# Minibinder design against a Bacteroidota response regulatory domain

The site on this target, a response regulatory domain-containing protein from Bacteroidota, poses a problem of mixed chemistry. Its helices present leucine, isoleucine and tyrosine around glycines that leave the backbone uncovered, while the adjoining loops add polar and charged groups. A binder has to cover the nonpolar surface without leaving buried polar atoms unpaired.

Target sequence: MTVKILFVDDHPLQILGYKTILDYNNRGYCIEATECYNFKDAFSIVTNKINYHDFDMVFLDRSMPAYEEQGIYSGEDLAELVKKNLPETKIVILTSHAESFIIYDIVKKVGPAGLLIKSDFSGEELLLAFDAIVNGETYHSETVRKAIKELLSREEYLDSINRQIIMLISQGFKTKTIAGEINLTESAVEKRKAKIKDYFCIGKGNDEDIIREAKKLGFI

The starting design is a helical minibinder of 63 residues: MTQDEAAERILAALREGKLSPEEAFEALRLLAEFFEERGDDVPDDEYDRLLAEYFERVEREAQ

Modelled complex:
Amino acid sequence: MTVKILFVDDHPLQILGYKTILDYNNRGYCIEATECYNFKDAFSIVTNKINYHDFDMVFLDRSMPAYEEQGIYSGEDLAELVKKNLPETKIVILTSHAESFIIYDIVKKVGPAGLLIKSDFSGEELLLAFDAIVNGETYHSETVRKAIKELLSREEYLDSINRQIIMLISQGFKTKTIAGEINLTESAVEKRKAKIKDYFCIGKGNDEDIIREAKKLGFI
Amino acid sequence: MTQDEAAERILAALREGKLSPEEAFEALRLLAEFFEERGDDVPDDEYDRLLAEYFERVEREAQ
């Protein structure tokens, strides 16, 4: 019934806003908040062994004054420590940046459970993200999804052949049939599937994972 | 007006049903930016003007 959340944001009223809206969750969860206003205090918490099992989630503001002595220049740097020291803790990154490359870089390097644009999401969206994440899913705001789609739509990412492969996979076709349809070897199709998985940040996965991610991003 | 005083006014309005949870969330987000720019203590009339402008904007966008 209790969800323990570490909030890292240098704006106390912003943290209050997050806590206030999350208290209206429709699951009856009690929110137990720990508040940090700088990277130095956050670093101390996430590197102290006593806290390694103490948080279900961490909400990280991406852009705060650096803690240079320990190499924490952004929320991503702190997130890497959380992944190492608190591997069960779900990471939510809140960023003021909506640039496609920055957003994609966060997804690829951190793989957060949630990624939202600070000025963009409503309290309702925050509640939706919270519900998804407590149920073991990932959440990206619509702005984040659009930014990733815009970037991956460029020829240097998902060229026309890769898009044909995604569409054929969604229709149930297997590698042998796809190869015949688009006049490539099976090896070439598998190589392209591997690239598609890499662009979608799937890691190891199958055709169903490709379909699922393609649908989330709106390619199909 | 201090951040703590502003926060308490928003939370009181929420408890009294004068603000929805969404409206309180948006007001706190707006105030966070406002106090970042101006410091921890601002004249009451600037605070009042900011909130009046916020709710006017919210009504306009909700049409």

All structures here are computed models, and all binding outcomes are predictions drawn from them rather than measurements. Each trial makes replacements in the template, the best binder design up to that point.

Trial 1. The binder is changed by F35E and E36S in helix 2, and predicted binding improves. E35 gives up the phenylalanine's contact with target L13, which binder L31 now touches. S36 keeps the hydrogen bond to target H11 without packing against it, so a small polar group seems sufficient there. Neither replacement can be credited separately, and both enter the template.

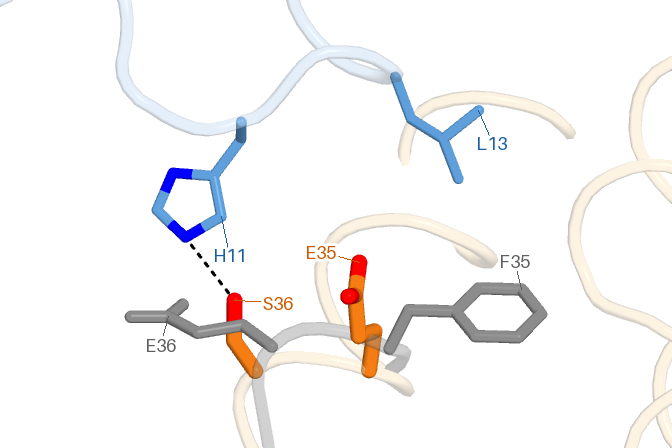
E36S and F35E beside target H11 and L13, with old side chains in gray, new ones in orange and target residues in blue. Each close-up shows one of several predicted models, with close polar atoms joined by dashes; only those that persist from model to model count as bonds in the text.

Trial 2. The L14W, L28F, A32L and S36H variant is predicted to engage the target far less strongly than the template does. In the template, these positions meet target Y24, L16/G17, L13/Q14 and H11, respectively. All four side chains grow, so crowding is plausible, but the variant has no reliable modelled placement to show where. The template stays.

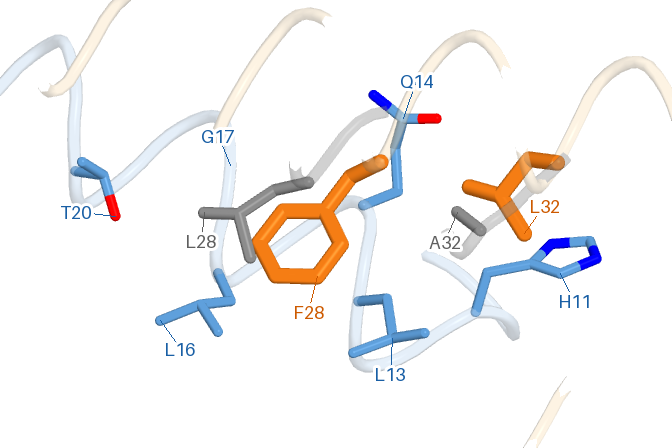
L28F and A32L near target H11, L13, Q14, L16, G17 and T20.

Trial 3. Between the template and the F25H variant, the better predicted binder is the template, by a wide margin. From helix 2, F25 covers target G17, Y18, I21, F121, S122 and G123. With histidine, no dependable complex emerges. A smaller, more polar ring presumably suits this largely nonpolar hollow poorly.

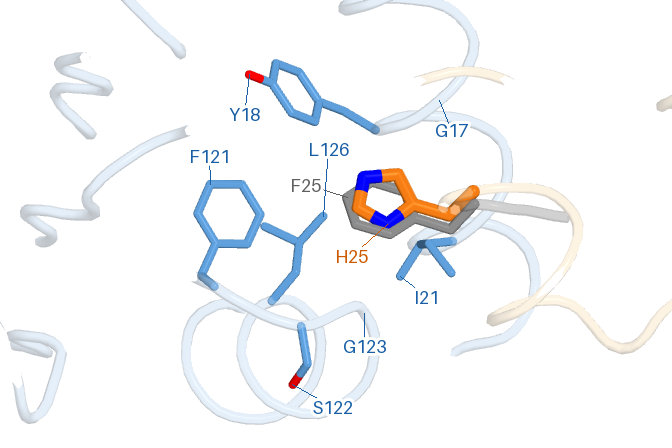
F25H among target G17, Y18, I21, F121, S122, G123 and L126.

Trial 4. The replacements L11V, L14I, F25R and L28A bring a large loss of predicted binding. The three leucines ordinarily cover target L16, G17 and Y24, and the variant's position is too uncertain to assign new contacts. Burying a charge in place of binder F25 could be costly, as could trimming the nearby packing, but the trial cannot separate these effects.

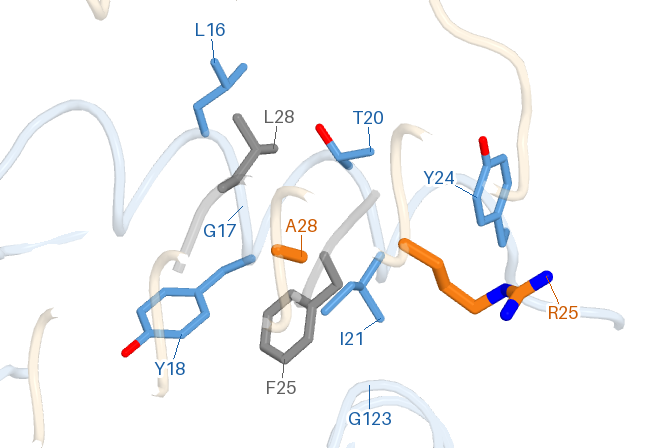
F25R and L28A with target L16, G17, Y18, T20, I21, Y24 and G123.

Trial 5. With A7L, E22S, L28I and S36N, the binder is expected to hold the target much less strongly than the template does. L7 reaches target L16, I28 shifts from target L16 to T20, and N36 still bonds to target H11. S22 keeps a backbone hydrogen bond to target E124 but leaves S122 and G123. Binder L11 and L31 also lose their packing, suggesting that scattered losses outweigh the new contacts.

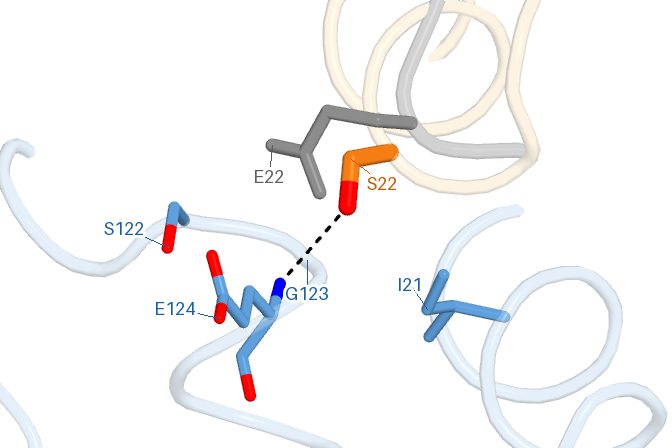
E22S beside target I21, S122, G123 and E124.

Trial 6. Of the template and the E22V variant, neither is clearly the better predicted binder. E22, early in helix 2, lies against target S122 and G123 and hydrogen-bonds to the backbone of G123 and E124. Valine only rests against target E124. Losing those bonds may be offset by removing a negative charge near that glutamate. The template keeps E22.

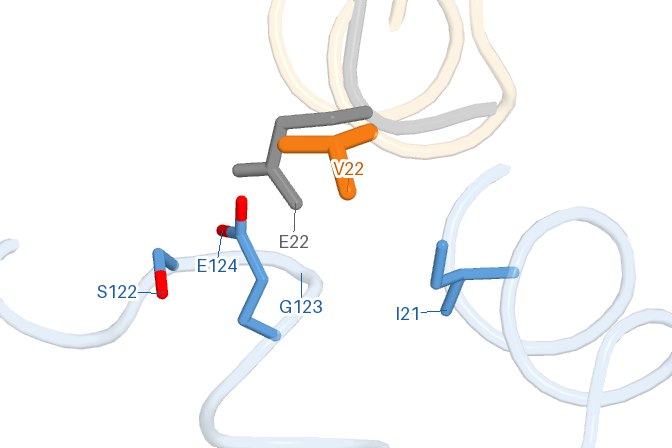
E22V beside target I21, S122, G123 and E124.

Trial 7. Helix 2 receives L28V and R29V, and predicted binding is badly impaired. V28 still touches target L16 and G17 and adds L13, but V29 loses the arginine's hydrogen bond to the backbone of target F121. Binder E22 also slips off target S122. Both the missing bond and the low helix propensity of two valines may contribute.

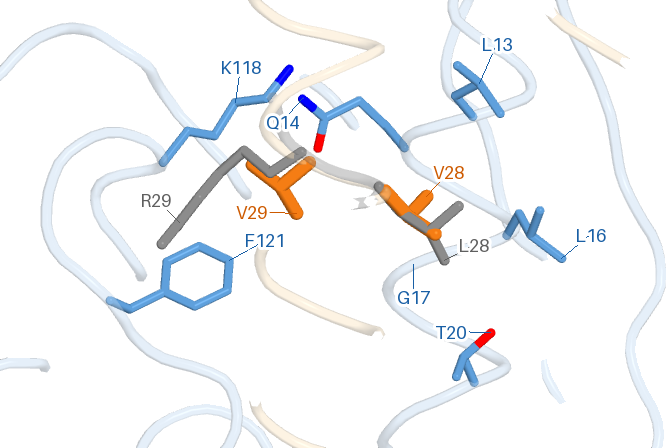
L28V and R29V with target L13, Q14, L16, G17, T20, K118 and F121.

Trial 8. The Q3F, L11M, P21Y and S36T variant is modelled as binding far more weakly than the template. The original residues span the site, touching target L13, L16, Y24 and H11, respectively. The variant cannot be placed with confidence, so its contacts offer no explanation.

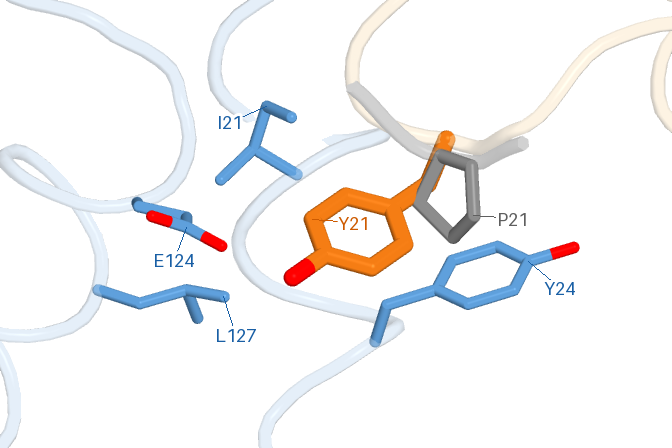
P21Y near target I21, Y24, E124 and L127.

Trial 9. Comparing R29P with the template, the prediction strongly favors the template. Proline cannot reproduce the arginine's hydrogen bond to the backbone of target F121, and it lacks the amide hydrogen needed in the middle of helix 2. No trustworthy bound arrangement emerges, so distortion of the helix remains an inference.

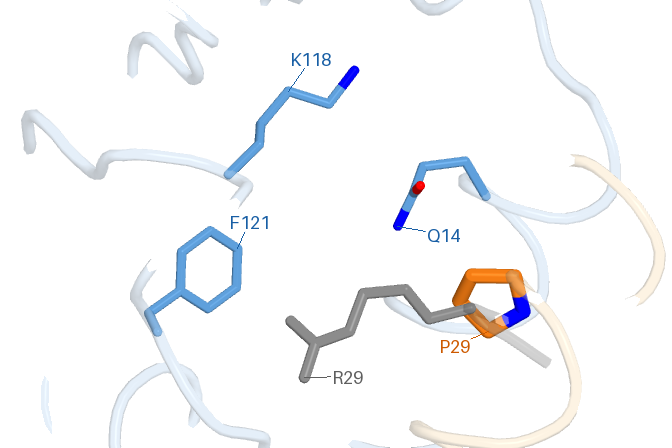
R29P near target Q14, K118 and F121.

Trial 10. The binder takes L28F alone, and predicted binding is enhanced. The ring keeps the leucine's contacts with target L16 and G17 and extends to L13 and T20, although binder L11 loses target L16. A broad, flat side chain probably fits the space over the glycine well. F28 joins the template, and by itself does not explain the loss in trial 2.

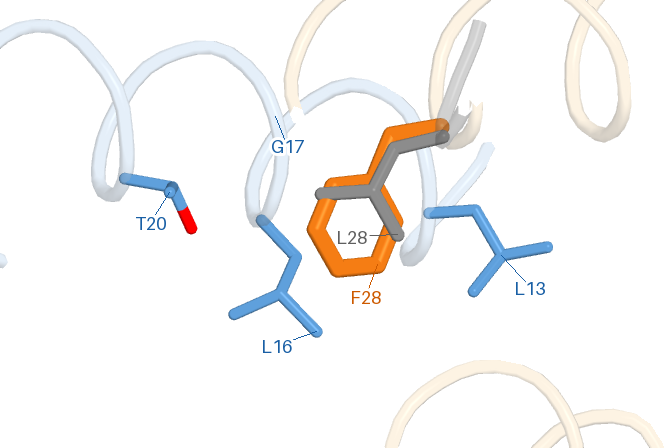
L28F against target L13, L16, G17 and T20.

Trial 11. The A32T variant is predicted to engage the target about as strongly as the template does. This helix 2 position trades contact with target L13 for H11, stays on Q14 and adds a hydrogen bond to its backbone. Binder S36 also recovers its bond to target H11. The new bonds may only repay the cost of taking polar groups out of water. A32 stays.

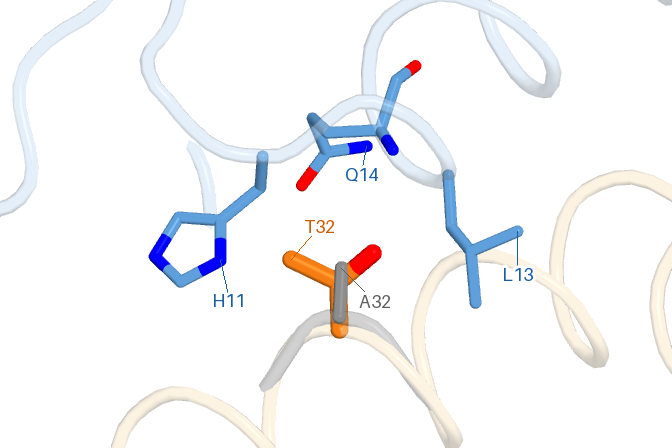
A32T beside target H11, L13 and Q14.

Trial 12. Between the template and the A7G, E8A, P21M and A32T variant, the better predicted binder is the variant. Where proline touches only target Y24, M21 also reaches I21, G123 and L127, a nonpolar patch suited to a flexible hydrophobic chain. T32 retains target L13, adds H11 and hydrogen-bonds to Q14. In helix 1, position 7 still only grazes the target and position 8 makes no lasting contact, while Q3 gains target P12 and L11 gains target L16 and T20. The methionine is a plausible contributor, but it is not tested alone. All four replacements carry forward.

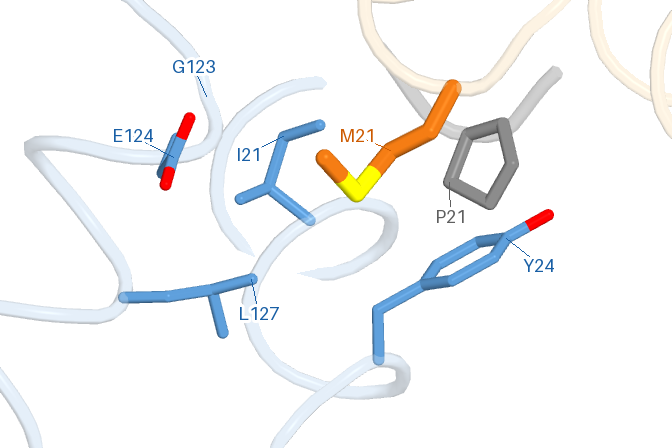
P21M among target I21, Y24, G123, E124 and L127.

Trial 13. S36E restores the starting glutamate, with no appreciable net effect on predicted binding. The serine's hydrogen bond to target H11 gives way to packing on H11 and a salt bridge with target K118. The two polar arrangements appear roughly equivalent, and S36 remains.

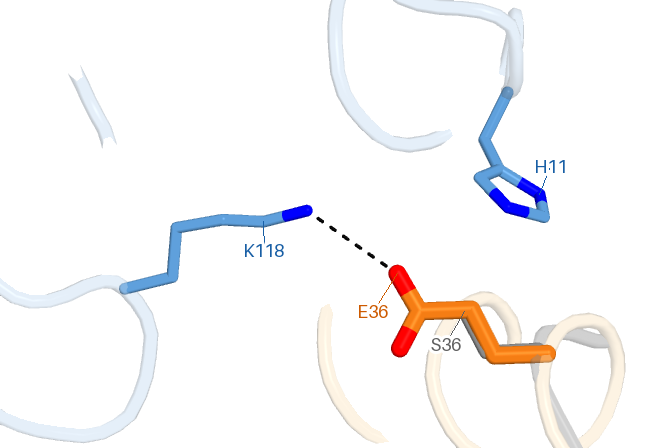
S36E with target H11 and K118.

Trial 14. The G7W and E35Q variant has much weaker computed binding than the template. In the template, G7 skims target L13 and L16, and E35 now rests on target H11. Tryptophan may be too bulky for the gap beside helix 1, but the variant's placement is unresolved and an effect of E35Q cannot be excluded.

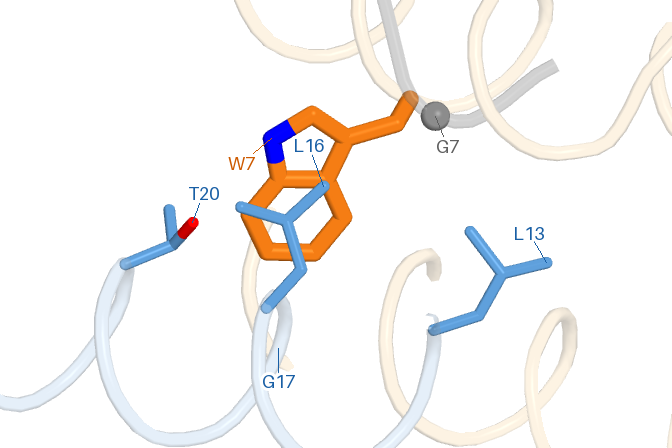
G7W near target L13, L16, G17 and T20, with the variant laid onto the earlier design's pose.

Trial 15. Of the template and the variant carrying Q3F and F28L, the template is by far the better predicted binder. F3 keeps target L13 but loses P12, and L28 loses target G17. Binder T32 gives up target L13 and its bond to Q14, while E22 leaves target S122. This agrees with the preference for F28 in trial 10, though Q3F may share the cost.

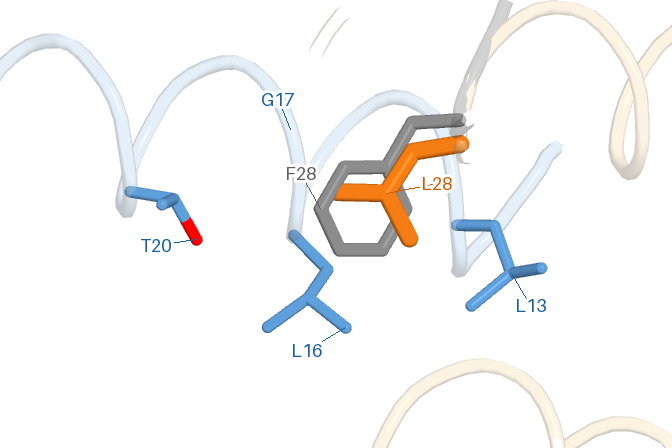
F28L against target L13, L16, G17 and T20.

Trial 16. The binder is changed by Q3D, L11I, F28M and E33L, and predicted binding falls sharply. D3 loses target P12, M28 loses target L13, and binder T32 again loses target L13 and the bond to Q14. I11 preserves the leucine's contacts, while position 33 gives up only a glancing touch on target S119. Thinner packing around target L13 is a possible cause, with no single replacement isolated.

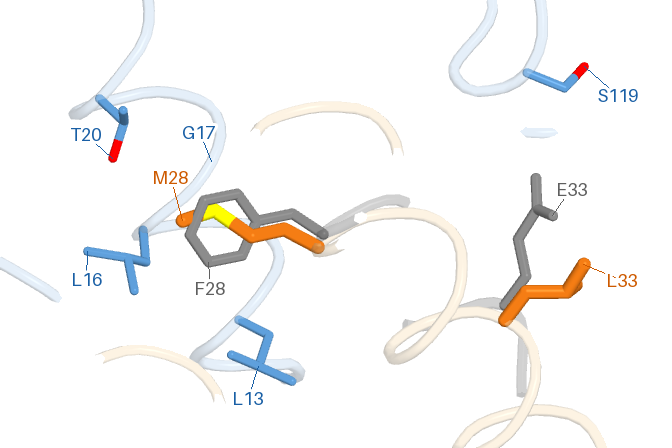
F28M and E33L with target L13, L16, G17, T20 and S119.

The best design overall is the template from trial 12: MTQDEAGARILAALREGKLSMEEAFEAFRLLTEFESERGDDVPDDEYDRLLAEYFERVEREAQ

It carries A7G, E8A, P21M, L28F, A32T, F35E and E36S. Its interface is modelled with confidence, and it is predicted to bind far better than the starting design.

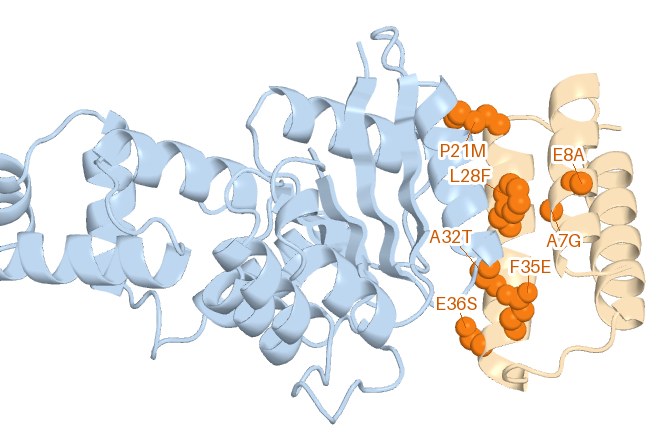
The whole final complex, with the target in pale blue, the binder in pale orange and side chains that differ from the start as orange spheres.

The predictions favor an interface carried by binder helix 2, with phenylalanines at 25 and 28 over target G17 and its nonpolar neighbors. In the best design, M21 extends this cover toward target L127, R29 hydrogen-bonds to the backbone of target K118 and F121, and T32 bonds to target Q14. Binder Q3, L11, L14 and L31 supply supporting contacts from target P12 to Y24. The edges appear more tolerant, accepting glutamate or valine at binder position 22 and serine or glutamate at 36.

The predictions disfavor histidine at binder position 25 and proline at 29. With less certainty, because these replacements come in groups, they also argue against a charge at 25, nonaromatic substitutes for F28, a short side chain at 29 and bulk at 7.